# Fitting a nanobody to a halobacterial ASCH domain

A surface that mixes exposed backbone, charged groups and hydrophobic side chains poses an awkward chemical problem: a binder has to cover the greasy parts without leaving buried polar atoms unpaired. Here that surface belonged to an ASCH domain-containing protein from Halobacteria, and the binder was a nanobody (VHH).

Target sequence: MSESDPADASANDPADLLPNDRVKQAALSGDVTQLHRGNRYGEEGDTFDIDGVTFELTEVTERKLGDMTDEDAKREGSPSLAAYKERMVEAHGGNFEWDDDADVVRHQFARVE

Starting nanobody: QVQLQESGGGLVQPGGSLRLSCAASGRIFGNNERSWFRQAPGKEREFVAVAYGSRGKPFYADSVQGRFTVSRDDAKNTVYLQMNSLKPEDTAVYYCAINEDYLDFGEPDYWGQGTQVTVSA

Predicted complex (target, then binder):
């Protein structure tokens, strides 16, 4: 596999989209089918493996944090956008300012048979 | 691969000050956060402070609020912890950590090796 040019310097393994084992297990079970992250982890069509199971990035969309909806939060394992925001605040020790204009990237993925 | 190196620890009397530095090597994605943790003997590692990039105010554990100041110099790829009014209970190994992505619910991606701070008469 040849190296990407510097303009495409995303993580070498798009599985870095999934930050921890809990999220990886939720992806394996189908409970999480997308993630918003602060950075881009790959392009549509890229594949990654979790425990021998292959996934494909089906849609990668640059958005603003304020574009997130309850449905986005549910696809990411929270029961609502309000719950998602509360989790994010707690994970940052209580000082996380939700900024509707902040840049995010939505990554949608599906298991490849 | 990012590597983190803390420095500036040492022995100081109660009421004294120290400034910790943590230099990072290697490429770090733009929307990262940098934080300090500490671990006293026999205790679990605990959060101390976090410095976000261009947004959000620094945040501090209650036990250090008003005494510690976290800051970062992105040109030098370095995060700092200014510790004033030190108390014996601040004695610990201090670790810096980086999460490459601010929109994250998980553990930091990189950890330093730690620097000892001892506050003793």
């Amino acid at each position: 596999m040849s190296e990407s040019d510097p303009a495409d310097a995303s993580a070498n393994d798009p599985a870095d989209l999934l930050p921890n084992d809990r999220v990886k297990q939720a992806a394996l079970s189908g409970d999480v089918t997308q993630l918003h992250r602060g950075n881009r982890y790959g392009e549509e069509g890229d594949t990654f493996d979790i425990d021998g199971v292959t996934f494909e990035l089906t849609e990668v969309t640059e958005r603003k944090l304020g574009d997130m909806t309850d449905e986005d939060a549910k696809r990411e394992g929270s029961p609502s956008l309000a719950a998602y925001k509360e989790r994010m605040v707690e994970a940052h020790g209580g000082n996380f300012e939700w900024d509707d204009d902040a840049d995010v990237v939505r990554h949608q993925f599906a298991r490849v048979e | 691969q990012v590597q983190l190196q803390e420095s500036g620890g040492g022995l100081v009397q109660p009421g004294g000050s120290l400034r910790l530095s943590c230099a990072a090597s290697g490429r770090i994605f733009g929307n990262n956060e940098r934080s300090w943790f500490r671990q006293a003997p026999g205790k679990e590692r605990e959060f101390v402070a976090v410095a976000y990039g261009s947004r959000g105010k620094p945040f501090y554990a209650d036990s250090v609020q008003g005494r510690f100041t976290v800051s970062r110099d992105d040109a030098k790829n370095t995060v700092y912890l200014q510790m004033n009014s030190l108390k014996p209970e601040d004695t610990a190994v201090y670790y810096c950590a980086i999460n490459e992505d601010y929109l994250d619910f998980g553990e930091p991606d990189y950890w330093g090796q730690g620097t000892q701070v001892t506050v003793s008469a």

Numbering runs sequentially along each chain, without an antibody scheme. All structures and binding changes below came from computation, and none was measured. Each mutant was built on, and compared with, the best design so far, called the incumbent.

## Glu33Tyr

Glu33, in the binder's CDR1, only grazed target His92. In the Glu33Tyr variant, the predicted interaction with the target was strengthened, and this mutant became the incumbent.

Tyr33 packed against His92, probably because an aromatic ring offers histidine a broader surface than a carboxylate does. Elsewhere, binder Arg27 gained a salt bridge to target Asp8 and binder Phe29 reached target Tyr41, while binder Tyr102 lost some contacts.

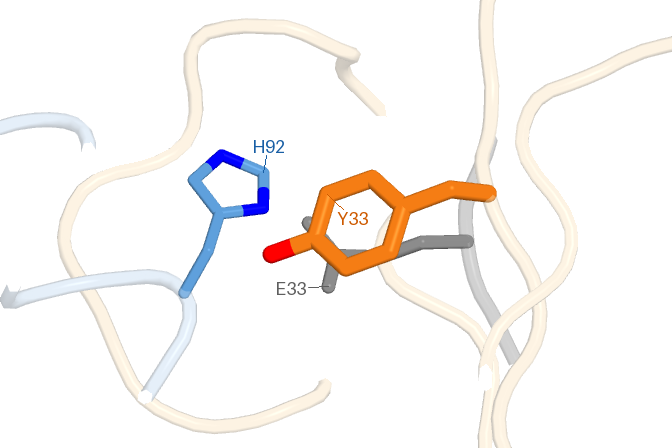
Glu33Tyr beside target His92, with the old side chain in gray, the new one in orange and target residues in blue. Throughout, dashed lines are the polar contacts of just the one model drawn; the text follows the consensus of the predictions, so the two can differ.

## Ser54Tyr

Ser54, in CDR2, had no consistent contact with the target. The modelled interaction between the target and the Ser54Tyr variant suffered.

The tyrosine found no partner either, and nearby binder Tyr52 lost its packing and hydrogen bond with target Asn95. The added bulk may have disturbed the loop.

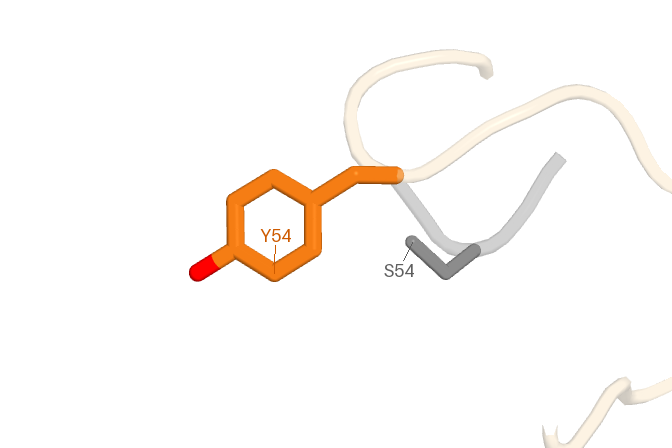
Ser54Tyr, with no target residue close enough to be drawn.

## Phe29Ile

Phe29, in CDR1, lay against target Asn12, Asn39 and Tyr41. Honestly, the Phe29Ile mutant looked like a step backward in the prediction.

Ile29 made no lasting contact, and binder Arg27 let go of target Asp8. Hydrophobicity alone was apparently not enough, and the branched side chain may have suited the loop poorly.

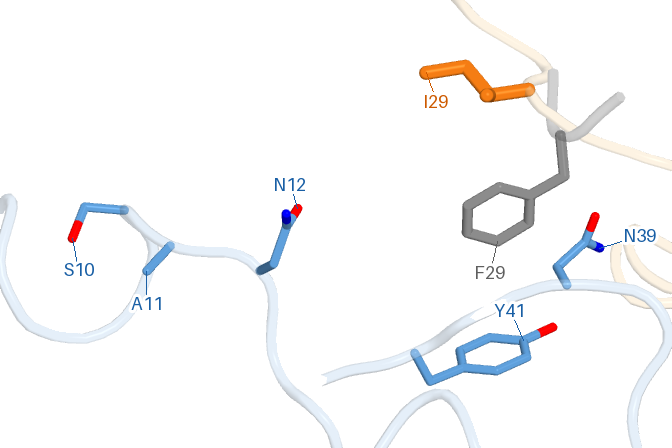
Phe29Ile with target Ser10, Ala11, Asn12, Asn39 and Tyr41.

## Asp101Ile

Asp101, in CDR3, formed a salt bridge with target Arg37. It also hydrogen-bonded to the target's Gly38 and Asn39 backbone and its Asn39 and Tyr41 side chains. The computed outcome of Asp101Ile was a greatly destabilized complex.

The mutant could not be placed reliably on the target. Isoleucine has neither the charge nor the acceptor oxygens that this polar site presumably needs.

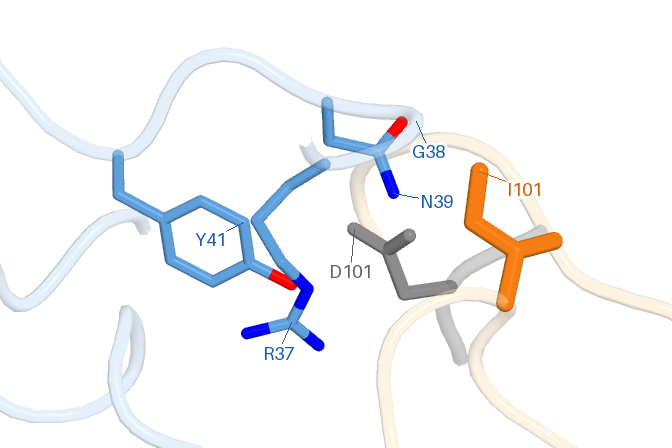
Asp101Ile laid onto the earlier pose, with target Arg37, Gly38, Asn39 and Tyr41.

## Asp101Pro

Proline was next to replace the aspartate that gripped target Arg37 and the adjoining loop. In the Asp101Pro variant, the predicted interaction was severely weakened.

Again no trustworthy pose emerged. Proline restricts the backbone, but the missing carboxylate was the simpler explanation.

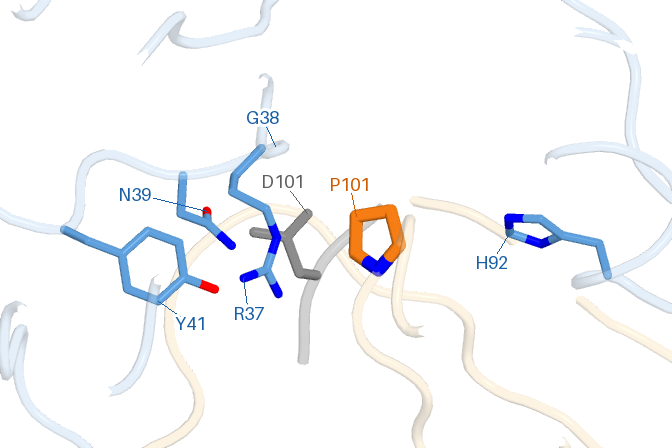
Asp101Pro laid onto the earlier pose, with target Arg37, Gly38, Asn39, Tyr41 and His92.

## Glu100Thr

Glu100, in CDR3, used its backbone to hydrogen-bond to target Asn39. The interaction between the target and the Glu100Thr variant was predicted to suffer.

Thr100 kept that bond, but binder Phe29 left target Asn39 and Tyr41 and touched Asp8 instead. The cost may therefore have been indirect, through the seating of CDR1.

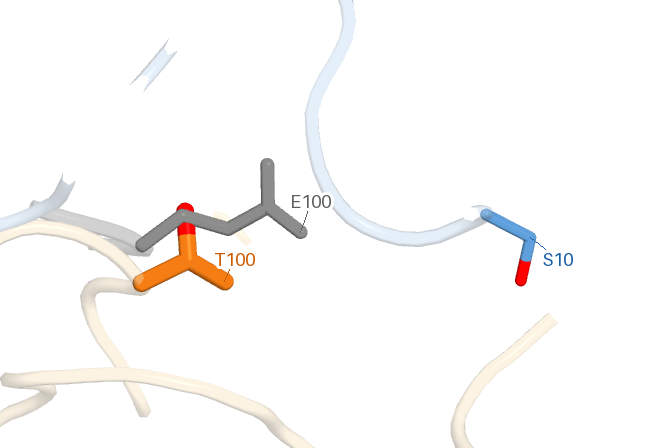
Glu100Thr with target Ser10.

## Tyr52Lys

Tyr52, in CDR2, packed against target His92, Asn95 and Phe96, with hydrogen bonds to His92 and the Asn95 backbone. As modelled, the Tyr52Lys mutant looked like a setback.

Lys52 merely brushed target Asn95, Phe96 and Glu97, forming no salt bridge with the glutamate. A flexible chain was probably a poor substitute for a flat ring.

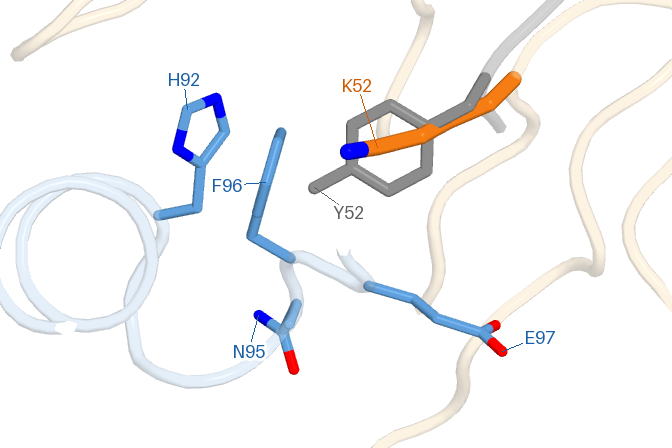
Tyr52Lys with target His92, Asn95, Phe96 and Glu97.

## Phe105Leu

Phe105, in CDR3, rested on target Tyr84, Arg87, Met88 and Ala91, along a helix. The predicted outcome of Phe105Leu was an essentially unchanged complex, so the incumbent stayed.

Leu105 kept only Met88 and Ala91, which suggested that the ring's extra reach brought little net benefit. The salt bridge from binder Arg27 to target Asp8 also vanished at no evident cost.

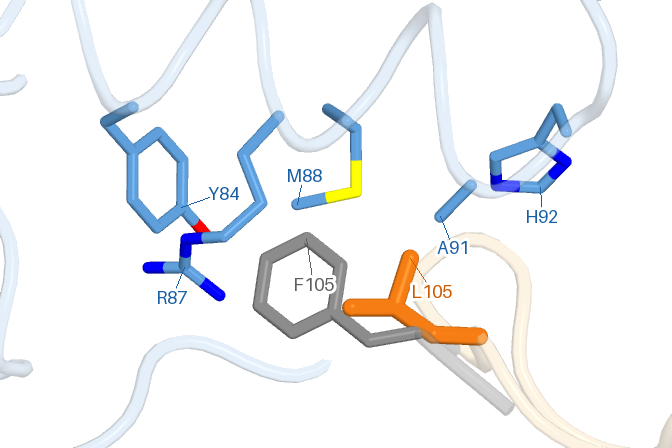
Phe105Leu with target Tyr84, Arg87, Met88, Ala91 and His92.

## Tyr52Gly

This replacement removed the side chain that covered target His92, Asn95 and Phe96. In the Tyr52Gly variant, the computed interaction was drastically weakened.

Gly52 held no contact. Binder Lys57 also lost its salt bridge to target Glu97, and binder Phe59 came off target Phe96. Tyr52 seemed to support its neighbors as well as making its own contacts, although glycine may also have loosened the loop.

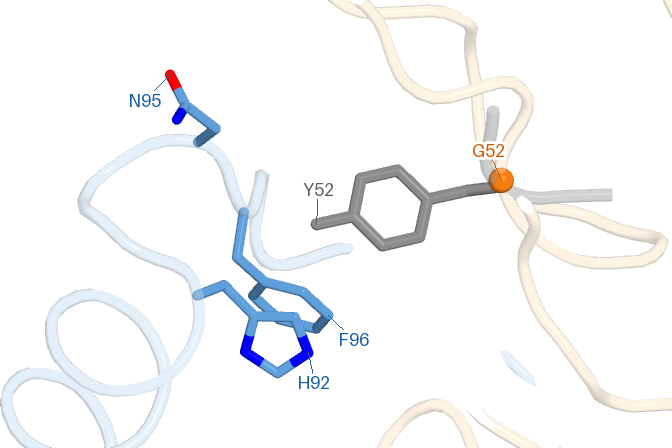
Tyr52Gly with target His92, Asn95 and Phe96.

## Asp101Trp

Here tryptophan replaced the aspartate paired with target Arg37, Gly38, Asn39 and Tyr41. The predicted interaction between the target and the Asp101Trp variant suffered badly.

No dependable binding arrangement was found. An indole can stack on arginine, but it was probably too large here and could not reproduce the carboxylate's hydrogen bonds.

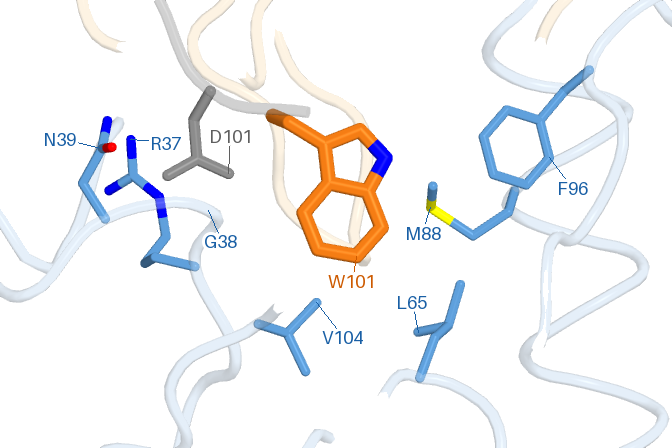
Asp101Trp with target Arg37, Gly38, Asn39, Leu65, Met88, Phe96 and Val104.

## Ile28Ala

Ile28, in CDR1, had no persistent contact with the target. Frankly, the Ile28Ala mutant looked like a step backward in the model.

Ala28 made none either, while binder Arg27 lost target Asp8 and binder Tyr52 stopped packing on target Asn95. Ile28 may have helped shape CDR1, but the contacts did not establish a cause.

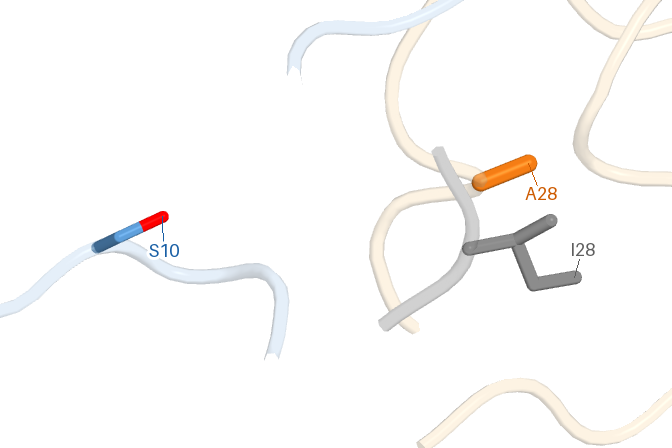
Ile28Ala with target Ser10.

## Tyr33Phe

Tyr33 packed against target His92, and this replacement removed only its hydroxyl. Tyr33Phe was predicted to destabilize the complex.

Phe33 still lay on His92, but the binder lost the same Arg27 and Tyr52 contacts as in Ile28Ala. The hydroxyl apparently mattered, though no hydrogen bond to the target accounted for it.

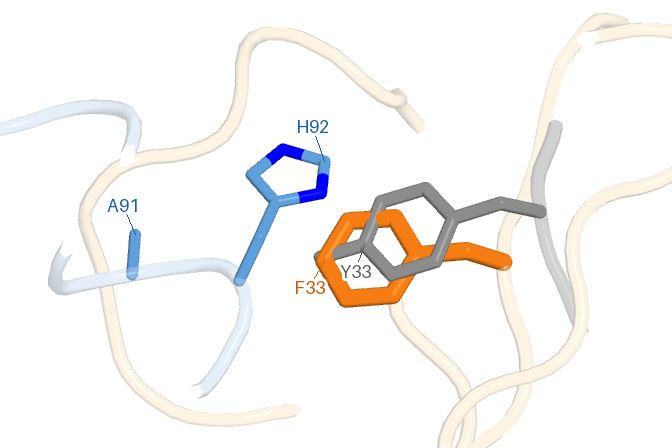
Tyr33Phe with target Ala91 and His92.

## Asn31Ser

Asn31, in CDR1, packed on target Gly38 and hydrogen-bonded to the backbone of target Gly38 and Asp103. Its own backbone bonded to target Asn39. In the Asn31Ser variant, the modelled interaction was sharply weakened.

The mutant had no credible pose. Serine is polar too, but it was probably too short to bridge separate stretches of target backbone as the amide had.

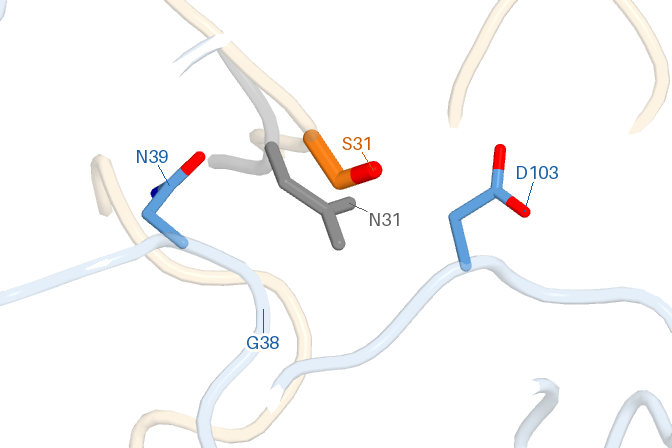
Asn31Ser with target Gly38, Asn39 and Asp103.

## Tyr33Thr

Threonine kept a hydroxyl at binder position 33 but dropped the ring that touched target His92. The computed interaction between the target and the Tyr33Thr variant suffered.

Thr33 no longer reached the target, and binder Tyr52 lost its packing on target His92, Asn95 and Phe96. Binder Arg55 also drew near target Lys64, a like charge. Taken with Tyr33Phe, this suggested that the position needed the whole tyrosine.

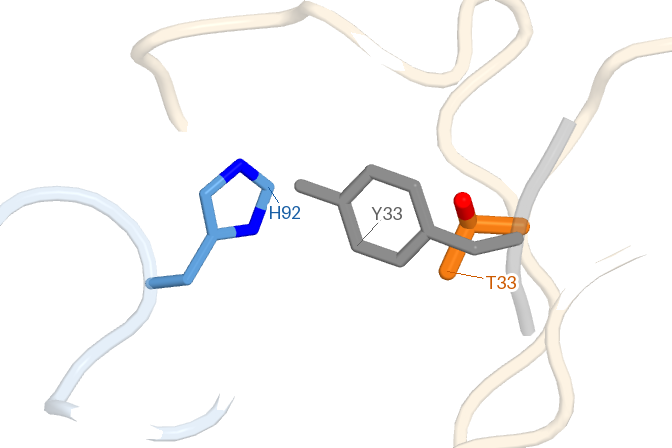
Tyr33Thr with target His92.

## Asp101Glu

This replacement lengthened, by a methylene, the acid that bound target Arg37 and the loop through Tyr41. In the prediction, the Asp101Glu mutant looked like a major step backward.

Even with the charge retained, the pose could not be assigned with confidence. All the replacements at this position pointed to a need for a carboxylate at just the reach of aspartate.

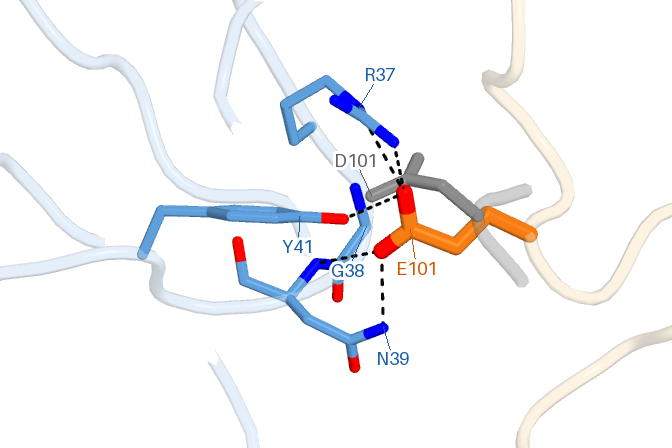
Asp101Glu with target Arg37, Gly38, Asn39 and Tyr41.

## Tyr110Val

Tyr110, at the end of CDR3, made no regular contact with the target. Tyr110Val left the modelled complex about as stable as before and was not carried forward.

Val110 also stayed clear of the target. Binder Arg27 again lost target Asp8, further suggesting that this salt bridge was dispensable.

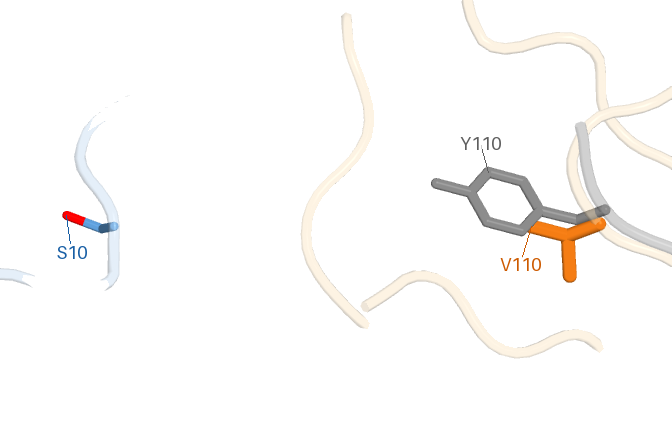
Tyr110Val with target Ser10.

## Phe29Pro

The incumbent still had Phe29 against target Asn12, Asn39 and Tyr41. In the Phe29Pro variant, the predicted interaction was strengthened, making it the new incumbent.

Pro29 kept Asn12 and Asn39. Binder Arg27 traded target Asp8 for hydrogen bonds to Asn12 and the Ser10 backbone, while binder Asn31 lost its bond to target Asp103. Since isoleucine had fared worse here, proline probably helped by shaping the loop rather than by adding hydrophobic surface.

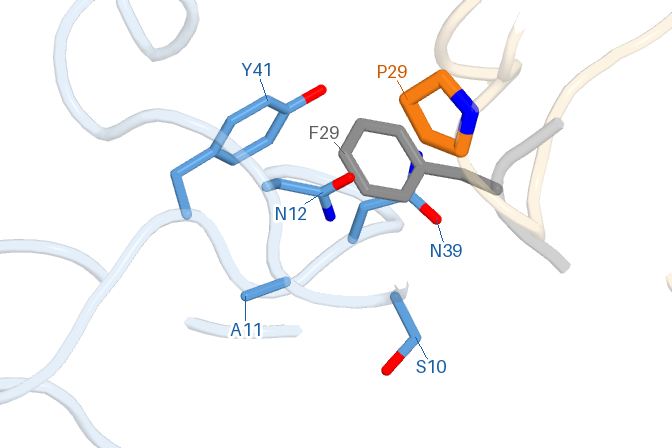
Phe29Pro with target Ser10, Ala11, Asn12, Asn39 and Tyr41.

## Phe105Gly

Glycine replaced the CDR3 ring that lay across target Tyr84, Arg87, Met88 and Ala91. The computed interaction between the target and the Phe105Gly variant benefited, and this mutant took over as incumbent.

Gly105 only skimmed target Ala91 and His92. Binder Asn31 regained its bond to the target Asp103 backbone, although Arg27 lost its new hydrogen bonds and Pro29 left target Asn12. As with leucine, the ring appeared expendable. Glycine may have let CDR3 settle more comfortably, but the contacts did not fully explain the gain.

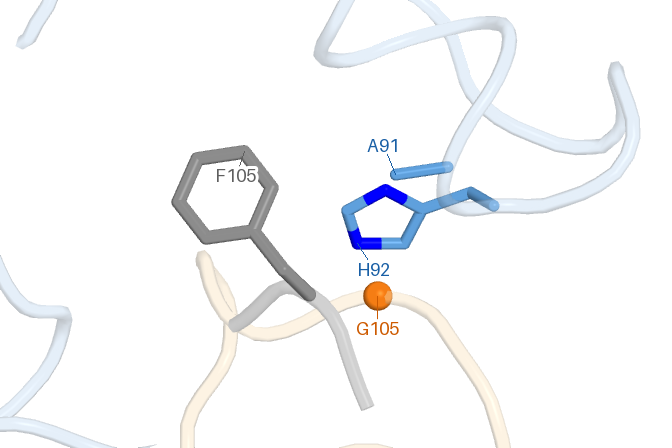
Phe105Gly with target Ala91 and His92, the old binder laid onto the new pose.

## Tyr102Met

Tyr102, in CDR3, packed on target Phe96 and Ala102, and its backbone hydrogen-bonded to target His92. Honestly, the Tyr102Met mutant looked like a wash in the prediction, and the incumbent stood.

Met102 kept the backbone bond but not the packing, so the main chain may have mattered more than the ring.

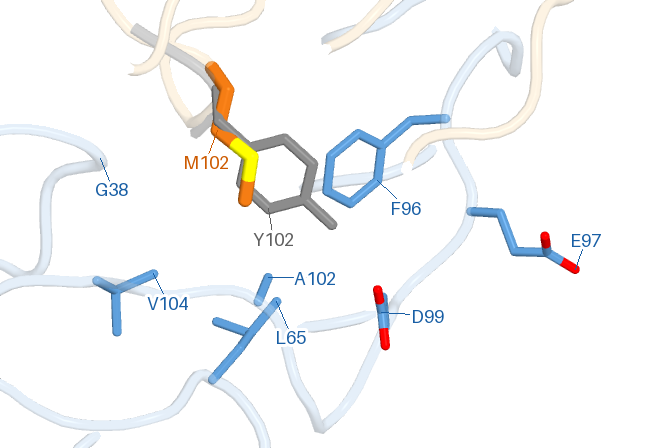
Tyr102Met with target Gly38, Leu65, Phe96, Glu97, Asp99, Ala102 and Val104.

## What this target wants from a binder

The best design combined Glu33Tyr, Phe29Pro and Phe105Gly. It had a confidently modelled interface and was predicted to bind far better than the starting nanobody.

Final nanobody: QVQLQESGGGLVQPGGSLRLSCAASGRIPGNNYRSWFRQAPGKEREFVAVAYGSRGKPFYADSVQGRFTVSRDDAKNTVYLQMNSLKPEDTAVYYCAINEDYLDGGEPDYWGQGTQVTVSA

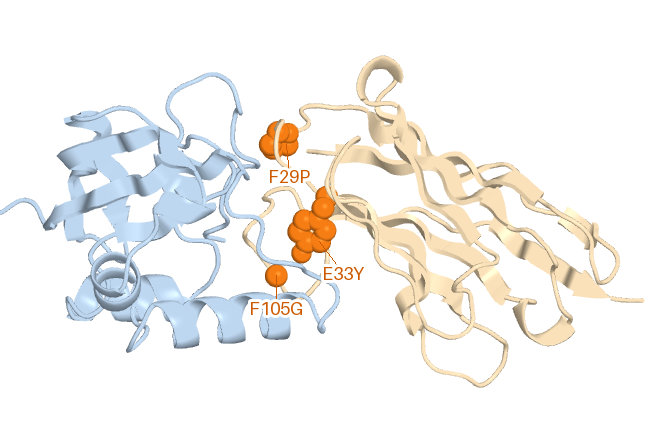
The final complex, with the target in pale blue, the binder in pale orange and side chains that differ from the start as orange spheres.

Above all, the predictions favored precisely sized polar groups at the target's Arg37 to Tyr41 segment: aspartate at binder position 101 and asparagine at 31. They also favored tyrosines at binder positions 33 and 52, against target His92 and, for Tyr52, Asn95 and Phe96.

Binder Leu103 covered a largely hydrophobic patch including target Leu65, Met88 and Val104, while binder Asp104 and Lys57 paired with target Arg37 and Glu97, respectively. These were never replaced, so their importance remained untested.

Around that core, the predictions preferred proline at binder position 29 and glycine at 105, and tolerated methionine at 102 and valine at 110. They argued against disturbing the polar anchors, even conservatively, or replacing either tyrosine at 33 and 52. They also warned against assuming that a side chain clear of the target is free to change, since replacements at 28, 54 and 100 all lowered predicted binding.